Interviewer: The target is the nucleotidyltransferase AbiEii toxin of a type IV toxin-antitoxin system from Rhodococcus opacus, and the binder is a 64-residue minibinder.

Target sequence: MNLDERDRVADLFGVAPEQVERDHLISLLLGYLSEHFADRLHFIGGTALARTHLPNGRLSEDIDLIALDPRRSTLAADLDRVLPRAVQRAYGRLEWAPPLSAGSSVDAATLHTTSGLSVKIHFLASTDRTLWPTEPRTLIQRYSDAPTKPGSTIVPTVPWLARLIFA

Starting design: NKTMEAYDKVIDLSDYVKRHPGPGNRARHQAQANRLKDEVRRDLPDDPEMQEVLFQLLDFVASQ

Predicted structure:
């Protein structure tokens, strides 16, 4: 992570650098997910809002996903394998406790760095009914080393994100 | 950061509505949402897209 960028974000949000480091780790994960898994998941929750519709609204602390695969477990196994590798250059060896594949759709997985950072990932199965209109968005990134691919971030529209966050 | 402060207004309104439940308070909640929209217009005058997102959030939480 570029230290000038870290300090700028810390000043912008009035927070300690550790909170910015978690936000950066999440940014790398979201960039990877958006680029490689756009057709297999939707982004929801406060982080989805903050990276698409309401940039700079808040720092991210967790990731909320809906699996589109017929079985959530298929996507969970793939993500368990690839997500630690996707951020290993920036954060070293990461470990799951628990991994996505070990939990139910209601239990968060947690990815840990050796420095004591952790990111919770809530990973829901899709239902038989798709009740939420979605739209493609470009992931808004605030760090120069966080990837973005145009139109790759599939999120609910604002009214549906609000229901998922505030209801 | 003005965007963060604006989002805090949404959170504050959500908390206010939760402390004052019931359909008899809906008009009061919407009036508060409308006052907060005026603040958002003043604080983010050059960003109509972000204003619209914040207005949708304020209306949603006020309707709860």
């Amino acid at each position: 992570m570029n230290l000038d960028e870290r300090d700028r974000v810390a000043d912008l949000f009035g927070v300690a650098p550790e909170q910015v480091e978690r936000d950066h780790l999440i940014s790398l994960l979201l960039g990877y997910l958006s680029e490689h898994f756009a057709d297999r998941l939707h982004f929801i929750g406060g982080t989805a809002l903050a990276r698409t519709h309401l940039p700079n609204g808040r720092l991210s602390e967790d990731i909320d996903l809906i699996a589109l695969d017929p079985r959530r477990s298929t996507l969970a196994a793939d993500l368990d394998r690839v997500l630690p590798r996707a951020v290993q250059r920036a954060y070293g060896r990461l470990e799951w406790a628990p991994p996505l594949s070990a939990g139910s759709s209601v239990d968060a997985a947690t990815l840990h760095t050796t420095s004591g950072l952790s990111v919770k990932i809530h990973f829901l199965a899709s239902t038989d009914r798709t009740l939420w209109p979605t739209e493609p968005r470009t992931l808004i990134q605030r760090y120069s080393d966080a990837p973005t691919k145009p139109g790759s971030t599939i999120v609910p529209t604002v009214p549906w994100l609000a229901r998922l966050i505030f209801a | 950061n003005k965007t963060m402060e604006a989002y805090d207004k949404v959170i504050d309104l959500s908390d206010y509505v939760k402390r004052h439940p019931g359909p008899g308070n809906r008009a009061r909640h919407q009036a508060q949402a409308n006052r907060l929209k005026d603040e958002v217009r003043r604080d983010l005058p050059d960003d109509p897209e972000m204003q619209e997102v914040l207005f949708q959030l304020l209306d949603f939480v006020a309707s709860q």

How does it sit?

Designer: Its first and third helices cover a largely hydrophobic patch. From the first, Y7 lies against target L49, L54, R58 and F166, and M4 meets target F13. From the third, V53, L57 and F60 run along target V158, A162 and F166. Every structure and effect here comes from computational prediction, not measurement. Each mutant is compared with the template, the best design so far.

Interviewer: What does M4R+S14V+Q56Y do to binding?

Designer: It is predicted to weaken it sharply. In the template, M4 rests on target F13, S14 grazes target F166 and Q56 meets target V158. The mutant has no reliable pose, so its contacts can't identify a culprit.

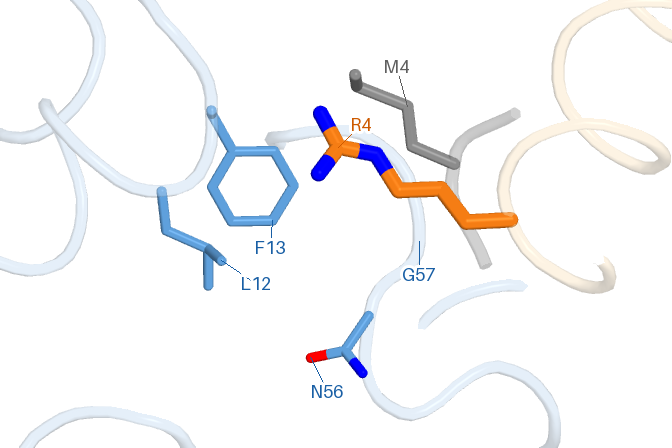
M4R near target L12, F13, N56 and G57, with the old side chain gray, the new one orange and target residues blue. The close-ups each come from a single predicted structure, whose polar contacts are dashed; the description keeps to bonds found in a majority of the models.

Interviewer: Is Y7L+L57T+F60M worth pursuing?

Designer: No, predicted binding is far worse, with no dependable placement. Replacing both rings that touch target F166, while putting polar threonine beside target V158 and A162, probably strips away too much hydrophobic surface.

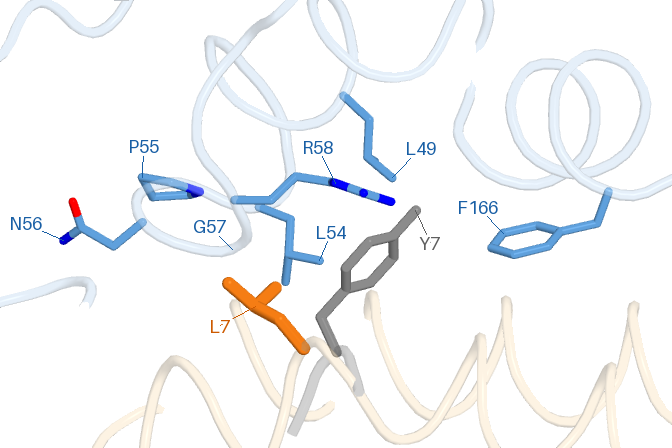
Y7L overlaid on the template's pose, near target L49, L54, R58 and F166.

Interviewer: Quick sanity check on Y7F+V53T+F60L: gain, loss, or wash?

Designer: A large predicted loss, and the pose is uncertain. Y7 loses its hydroxyl, F60 loses its ring, and position 53 turns polar against target H53, L54 and V158. Any of these could matter.

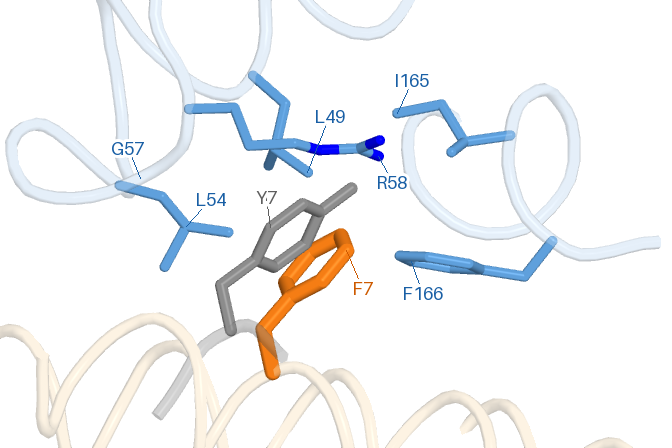
Y7F near target L49, L54, R58 and F166.

Interviewer: How does M50I+L54F affect binding?

Designer: It strengthens predicted binding and becomes the template. Binder I50 keeps methionine's contact with target P55 but leaves target L54, which binder F54 still covers, perhaps more fully than leucine. Target L49 now meets binder L57 instead of Y7, and binder E49 loses its salt bridge to target R137. Neither swap can claim the gain alone.

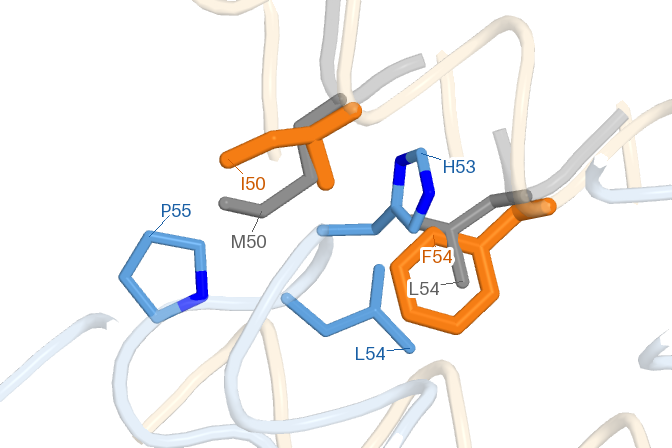
M50I+L54F beside target H53, L54 and P55.

Interviewer: Is F54R+Q56K+F60E worth following up?

Designer: No, it is expected to bind far worse and finds no convincing pose. Charges replace the rings on target L54 and F166, and another arrives by target V158. Burying them would probably be costly.

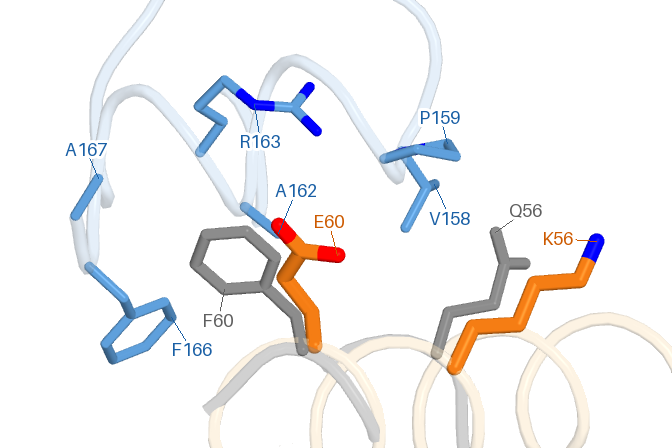
F60E and Q56K overlaid on the template's pose, near target V158, A162, R163 and F166.

Interviewer: M4F+F60W: gain, loss, or wash?

Designer: A predicted loss. W60 keeps phenylalanine's partners and adds target A167, but F4 leaves target F13 and only brushes target N56, G57 and R58. The extra reach may not make up for that departure.

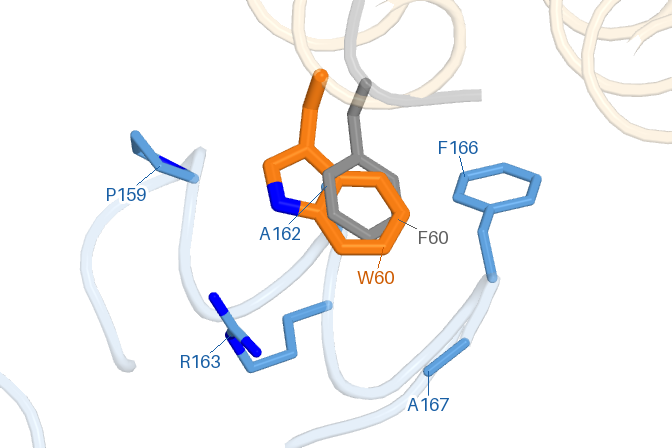
F60W beside target A162, R163, F166 and A167.

Interviewer: What does T3A+M4Q do?

Designer: Nothing notable; predicted binding holds steady. A3 trades target L54 and G57 for N56. Q4 stays on target F13 and adds hydrogen bonds to the backbones of F13 and N56. Binder K18 bonds to target F166's backbone, while Y7 slips off that residue. The changes may cancel, and the template stays.

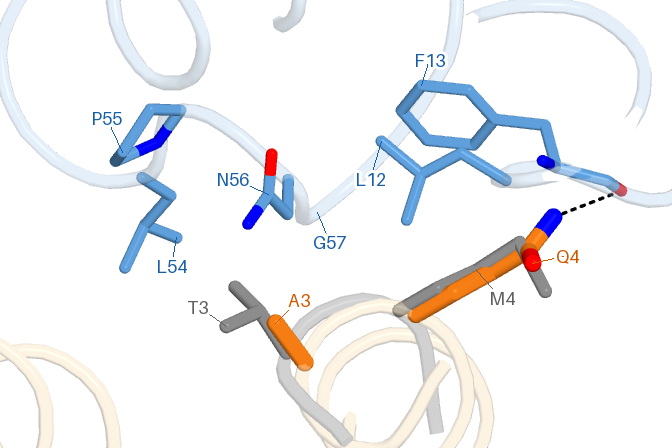
M4Q and T3A near target F13, L54, N56 and G57.

Interviewer: Does N1T+F54V deserve pursuing?

Designer: No, it binds worse in the prediction, despite new contacts along the first helix. T1 keeps asparagine's hydrogen bond to target N56's backbone but loses the one to target L12. V54 hardly reaches target L54, suggesting valine is too short, though either swap could be responsible.

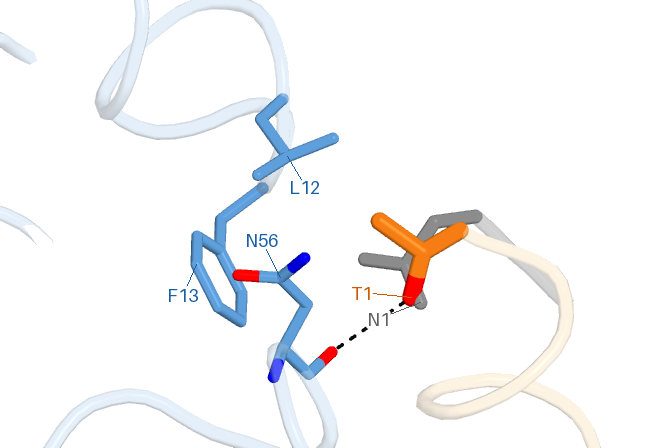
N1T beside target L12, F13 and N56.

Interviewer: Quick check on I11Y+L57F: gain, loss, or wash?

Designer: A heavy predicted loss. Y11 settles on target F166, which isoleucine only skimmed, and F57 adds target V158 and F166 to L49 and A162. However, binder N1 leaves target L12 and T3 leaves target L54. The added bulk may push the binder out of position.

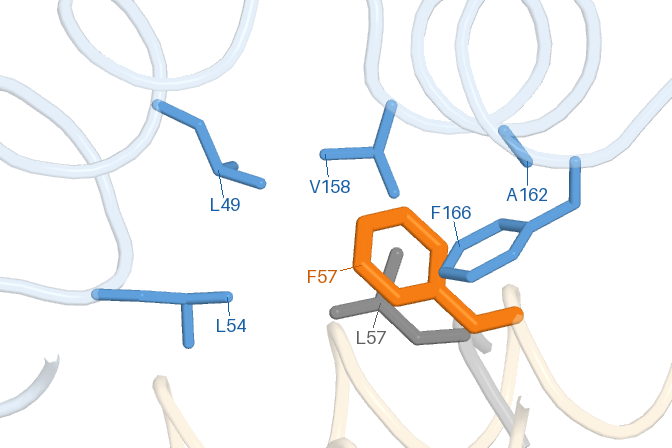
L57F among target L49, V158, A162 and F166.

Interviewer: What happens with M4L+V10L+F60H?

Designer: Predicted binding weakens. L4 and L10 keep their respective target partners, F13 and F166. H60 hydrogen-bonds to the backbones of target A162 and F166 but stops packing against F166, as does binder Y7. Polar bonds may be a poor substitute for that aromatic packing, even with binder I11 and S14 moving in.

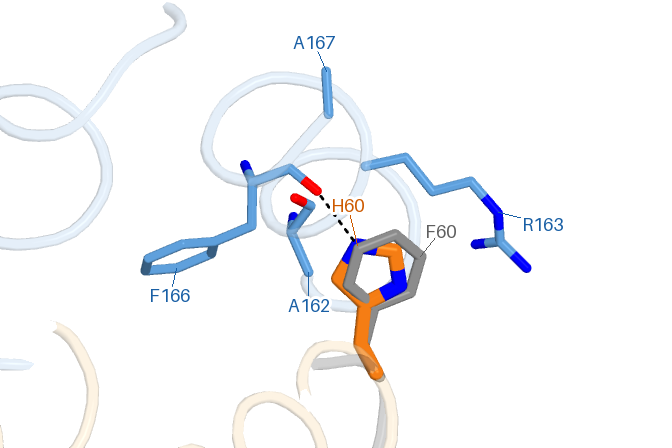
F60H beside target A162, R163 and F166.

Interviewer: Is M4K+F60L worth pursuing?

Designer: Not for binding, which is predicted to be about the same. K4 still lies on target F13. L60 keeps target A162 and R163 but loses F166, whose backbone gains a hydrogen bond from binder Q64. So the ring at 60 is dispensable in this combination.

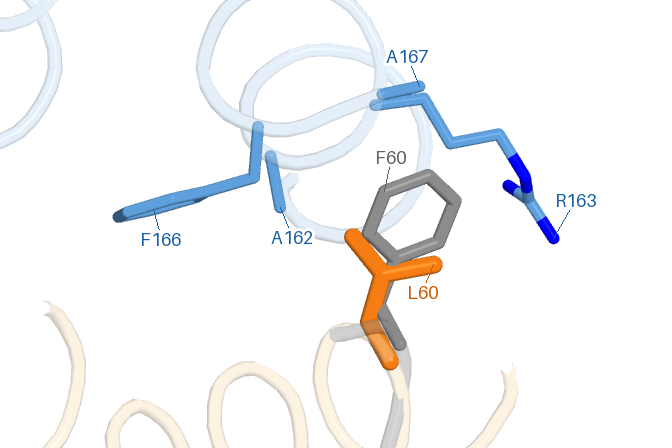
F60L near target A162, R163 and F166.

Interviewer: And Y7F+F54Q+F60K: gain, loss, or wash?

Designer: A steep predicted loss, with no trustworthy pose. Y7 loses its hydroxyl near target R58, and polar side chains replace the rings on target L54 and F166. Lysine might also repel target R163.

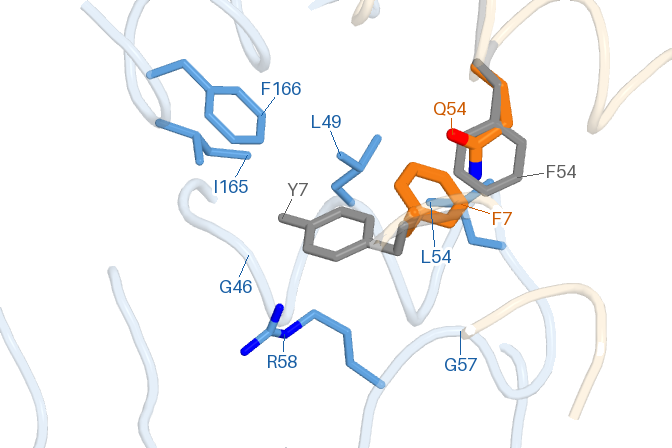
Y7F and F54Q overlaid on the template's pose, near target L49, L54, R58 and F166.

Interviewer: What does I11L+L57E+F60Y do to binding?

Designer: It is predicted to weaken it greatly, leaving the placement unresolved. I11 is only marginally involved, but L57 sits against target L49 and A162, where a carboxylate seems ill suited. The hydroxyl added at 60 may contribute too.

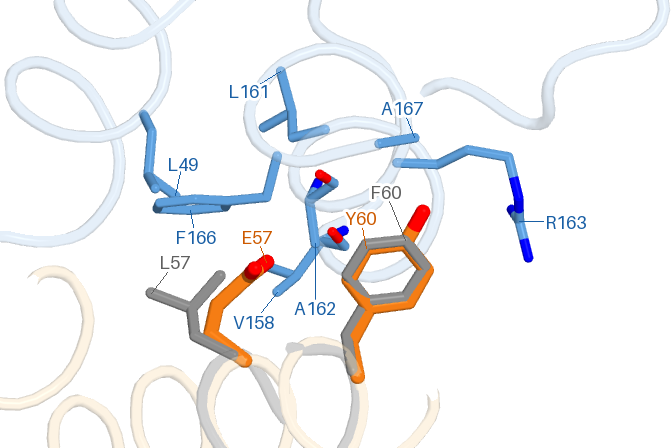
L57E and F60Y overlaid on the template's pose, near target L49, A162, R163 and F166.

Interviewer: Is I11S+Q30E+L44H worth taking further?

Designer: Yes, it is predicted to bind better and becomes the template. S11 only grazes target F166, and positions 30 and 44 make no lasting target contact before or after. Yet binder S14 now packs against F166, and K18 hydrogen-bonds to the backbones of target F166 and A167. A smaller residue at 11 may let the helix settle closer, but that swap isn't isolated.

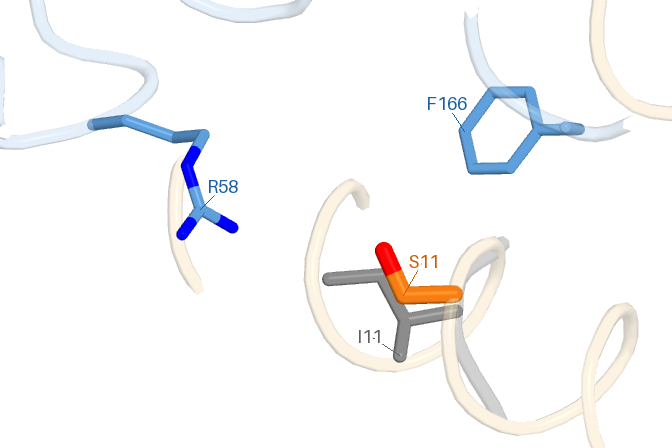
I11S near target R58 and F166.

Interviewer: Sanity check on Q56Y+F60E: gain, loss, or wash?

Designer: A large predicted loss. Y56 keeps glutamine's partners, target V158 and P159, and E60 gains a salt bridge with target R163. But position 60 loses target A167, binder Y7 and V10 come off target F166, and K18 loses its bond there. The charge may disturb the cluster around that ring.

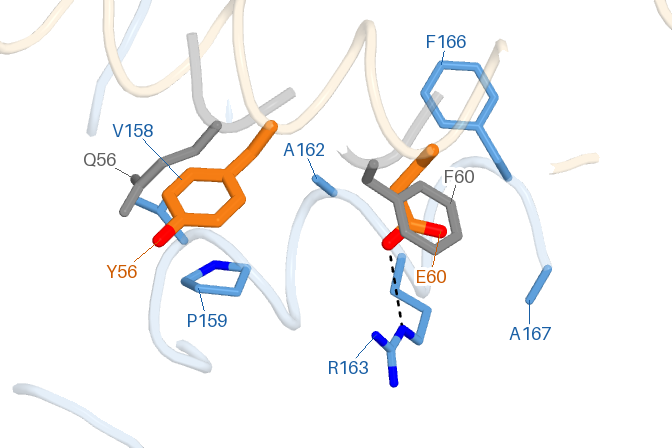
F60E and Q56Y beside target V158, P159, R163 and F166.

Interviewer: How does S14I+F60Y affect binding?

Designer: Predicted binding falls a long way, and no credible pose emerges. Both original residues touch target F166 and both replacements are larger, so crowding is plausible.

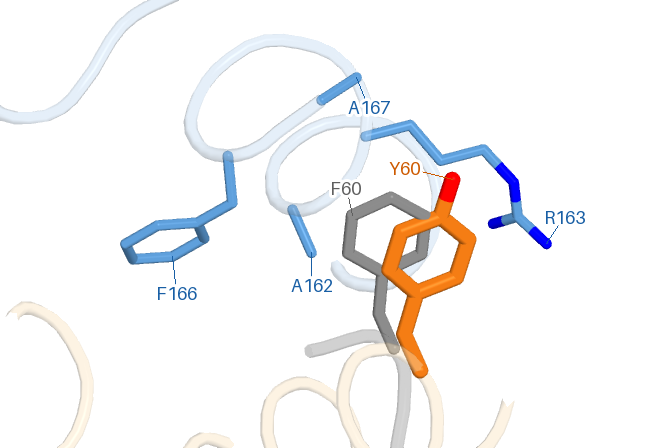
F60Y overlaid on the template's pose, near target A162, R163, F166 and A167.

Interviewer: Is S11M+H44L+I50M worth pursuing?

Designer: No, it is expected to bind worse. M11 only skims target R58 and F166, and position 44 stays out of contact. M50 packs against target L54 and P55, where isoleucine had little contact, while binder T3 loses target L54. The contacts don't clearly explain the drop.

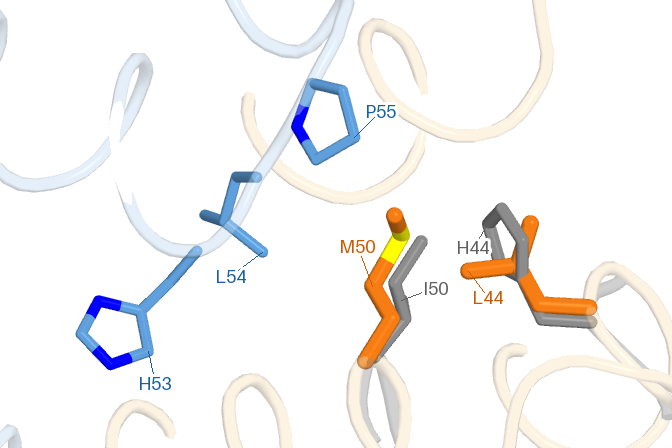
I50M and H44L, with target H53, L54 and P55 drawn.

Interviewer: Which design comes out best?

Designer: The one carrying M50I+L54F and I11S+Q30E+L44H. It has a confident modelled interface and is predicted to bind far better than the start.

Final design: NKTMEAYDKVSDLSDYVKRHPGPGNRARHEAQANRLKDEVRRDHPDDPEIQEVFFQLLDFVASQ

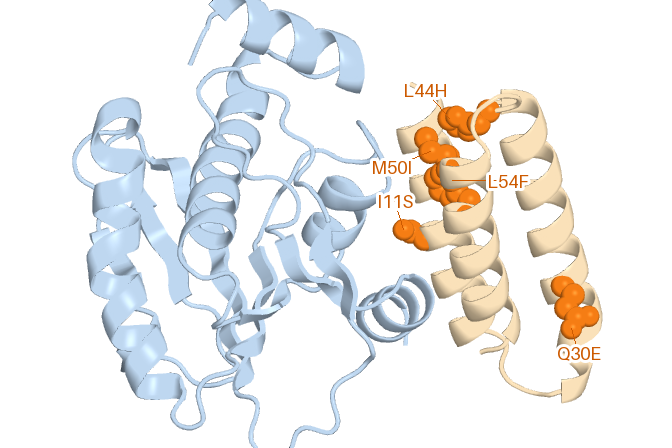
The final complex, with the target pale blue, the binder pale orange and side chains that differ from the start as orange spheres.

Interviewer: What does this target want from a binder?

Designer: The predictions favor hydrophobic cover over two neighboring spots. Around target L54, that means binder Y7, V53 and a large nonpolar residue such as F54. Around target A162 and F166, it means Y7 again, V10, a leucine-sized residue at 57, V61, and phenylalanine at 60, where leucine can also serve. Small serines at 11 and 14 accompany K18's hydrogen bonds to the target backbone. At the other end, N1 bonds to the backbones of target L12 and N56, and position 4 tolerates methionine, glutamine or lysine against target F13.

Avoid charged or polar residues at 54, 57 and 60, and extra bulk around target F166. Those cautions rest on combined swaps, so blame for any single one is uncertain, and added contacts alone don't guarantee better predicted binding.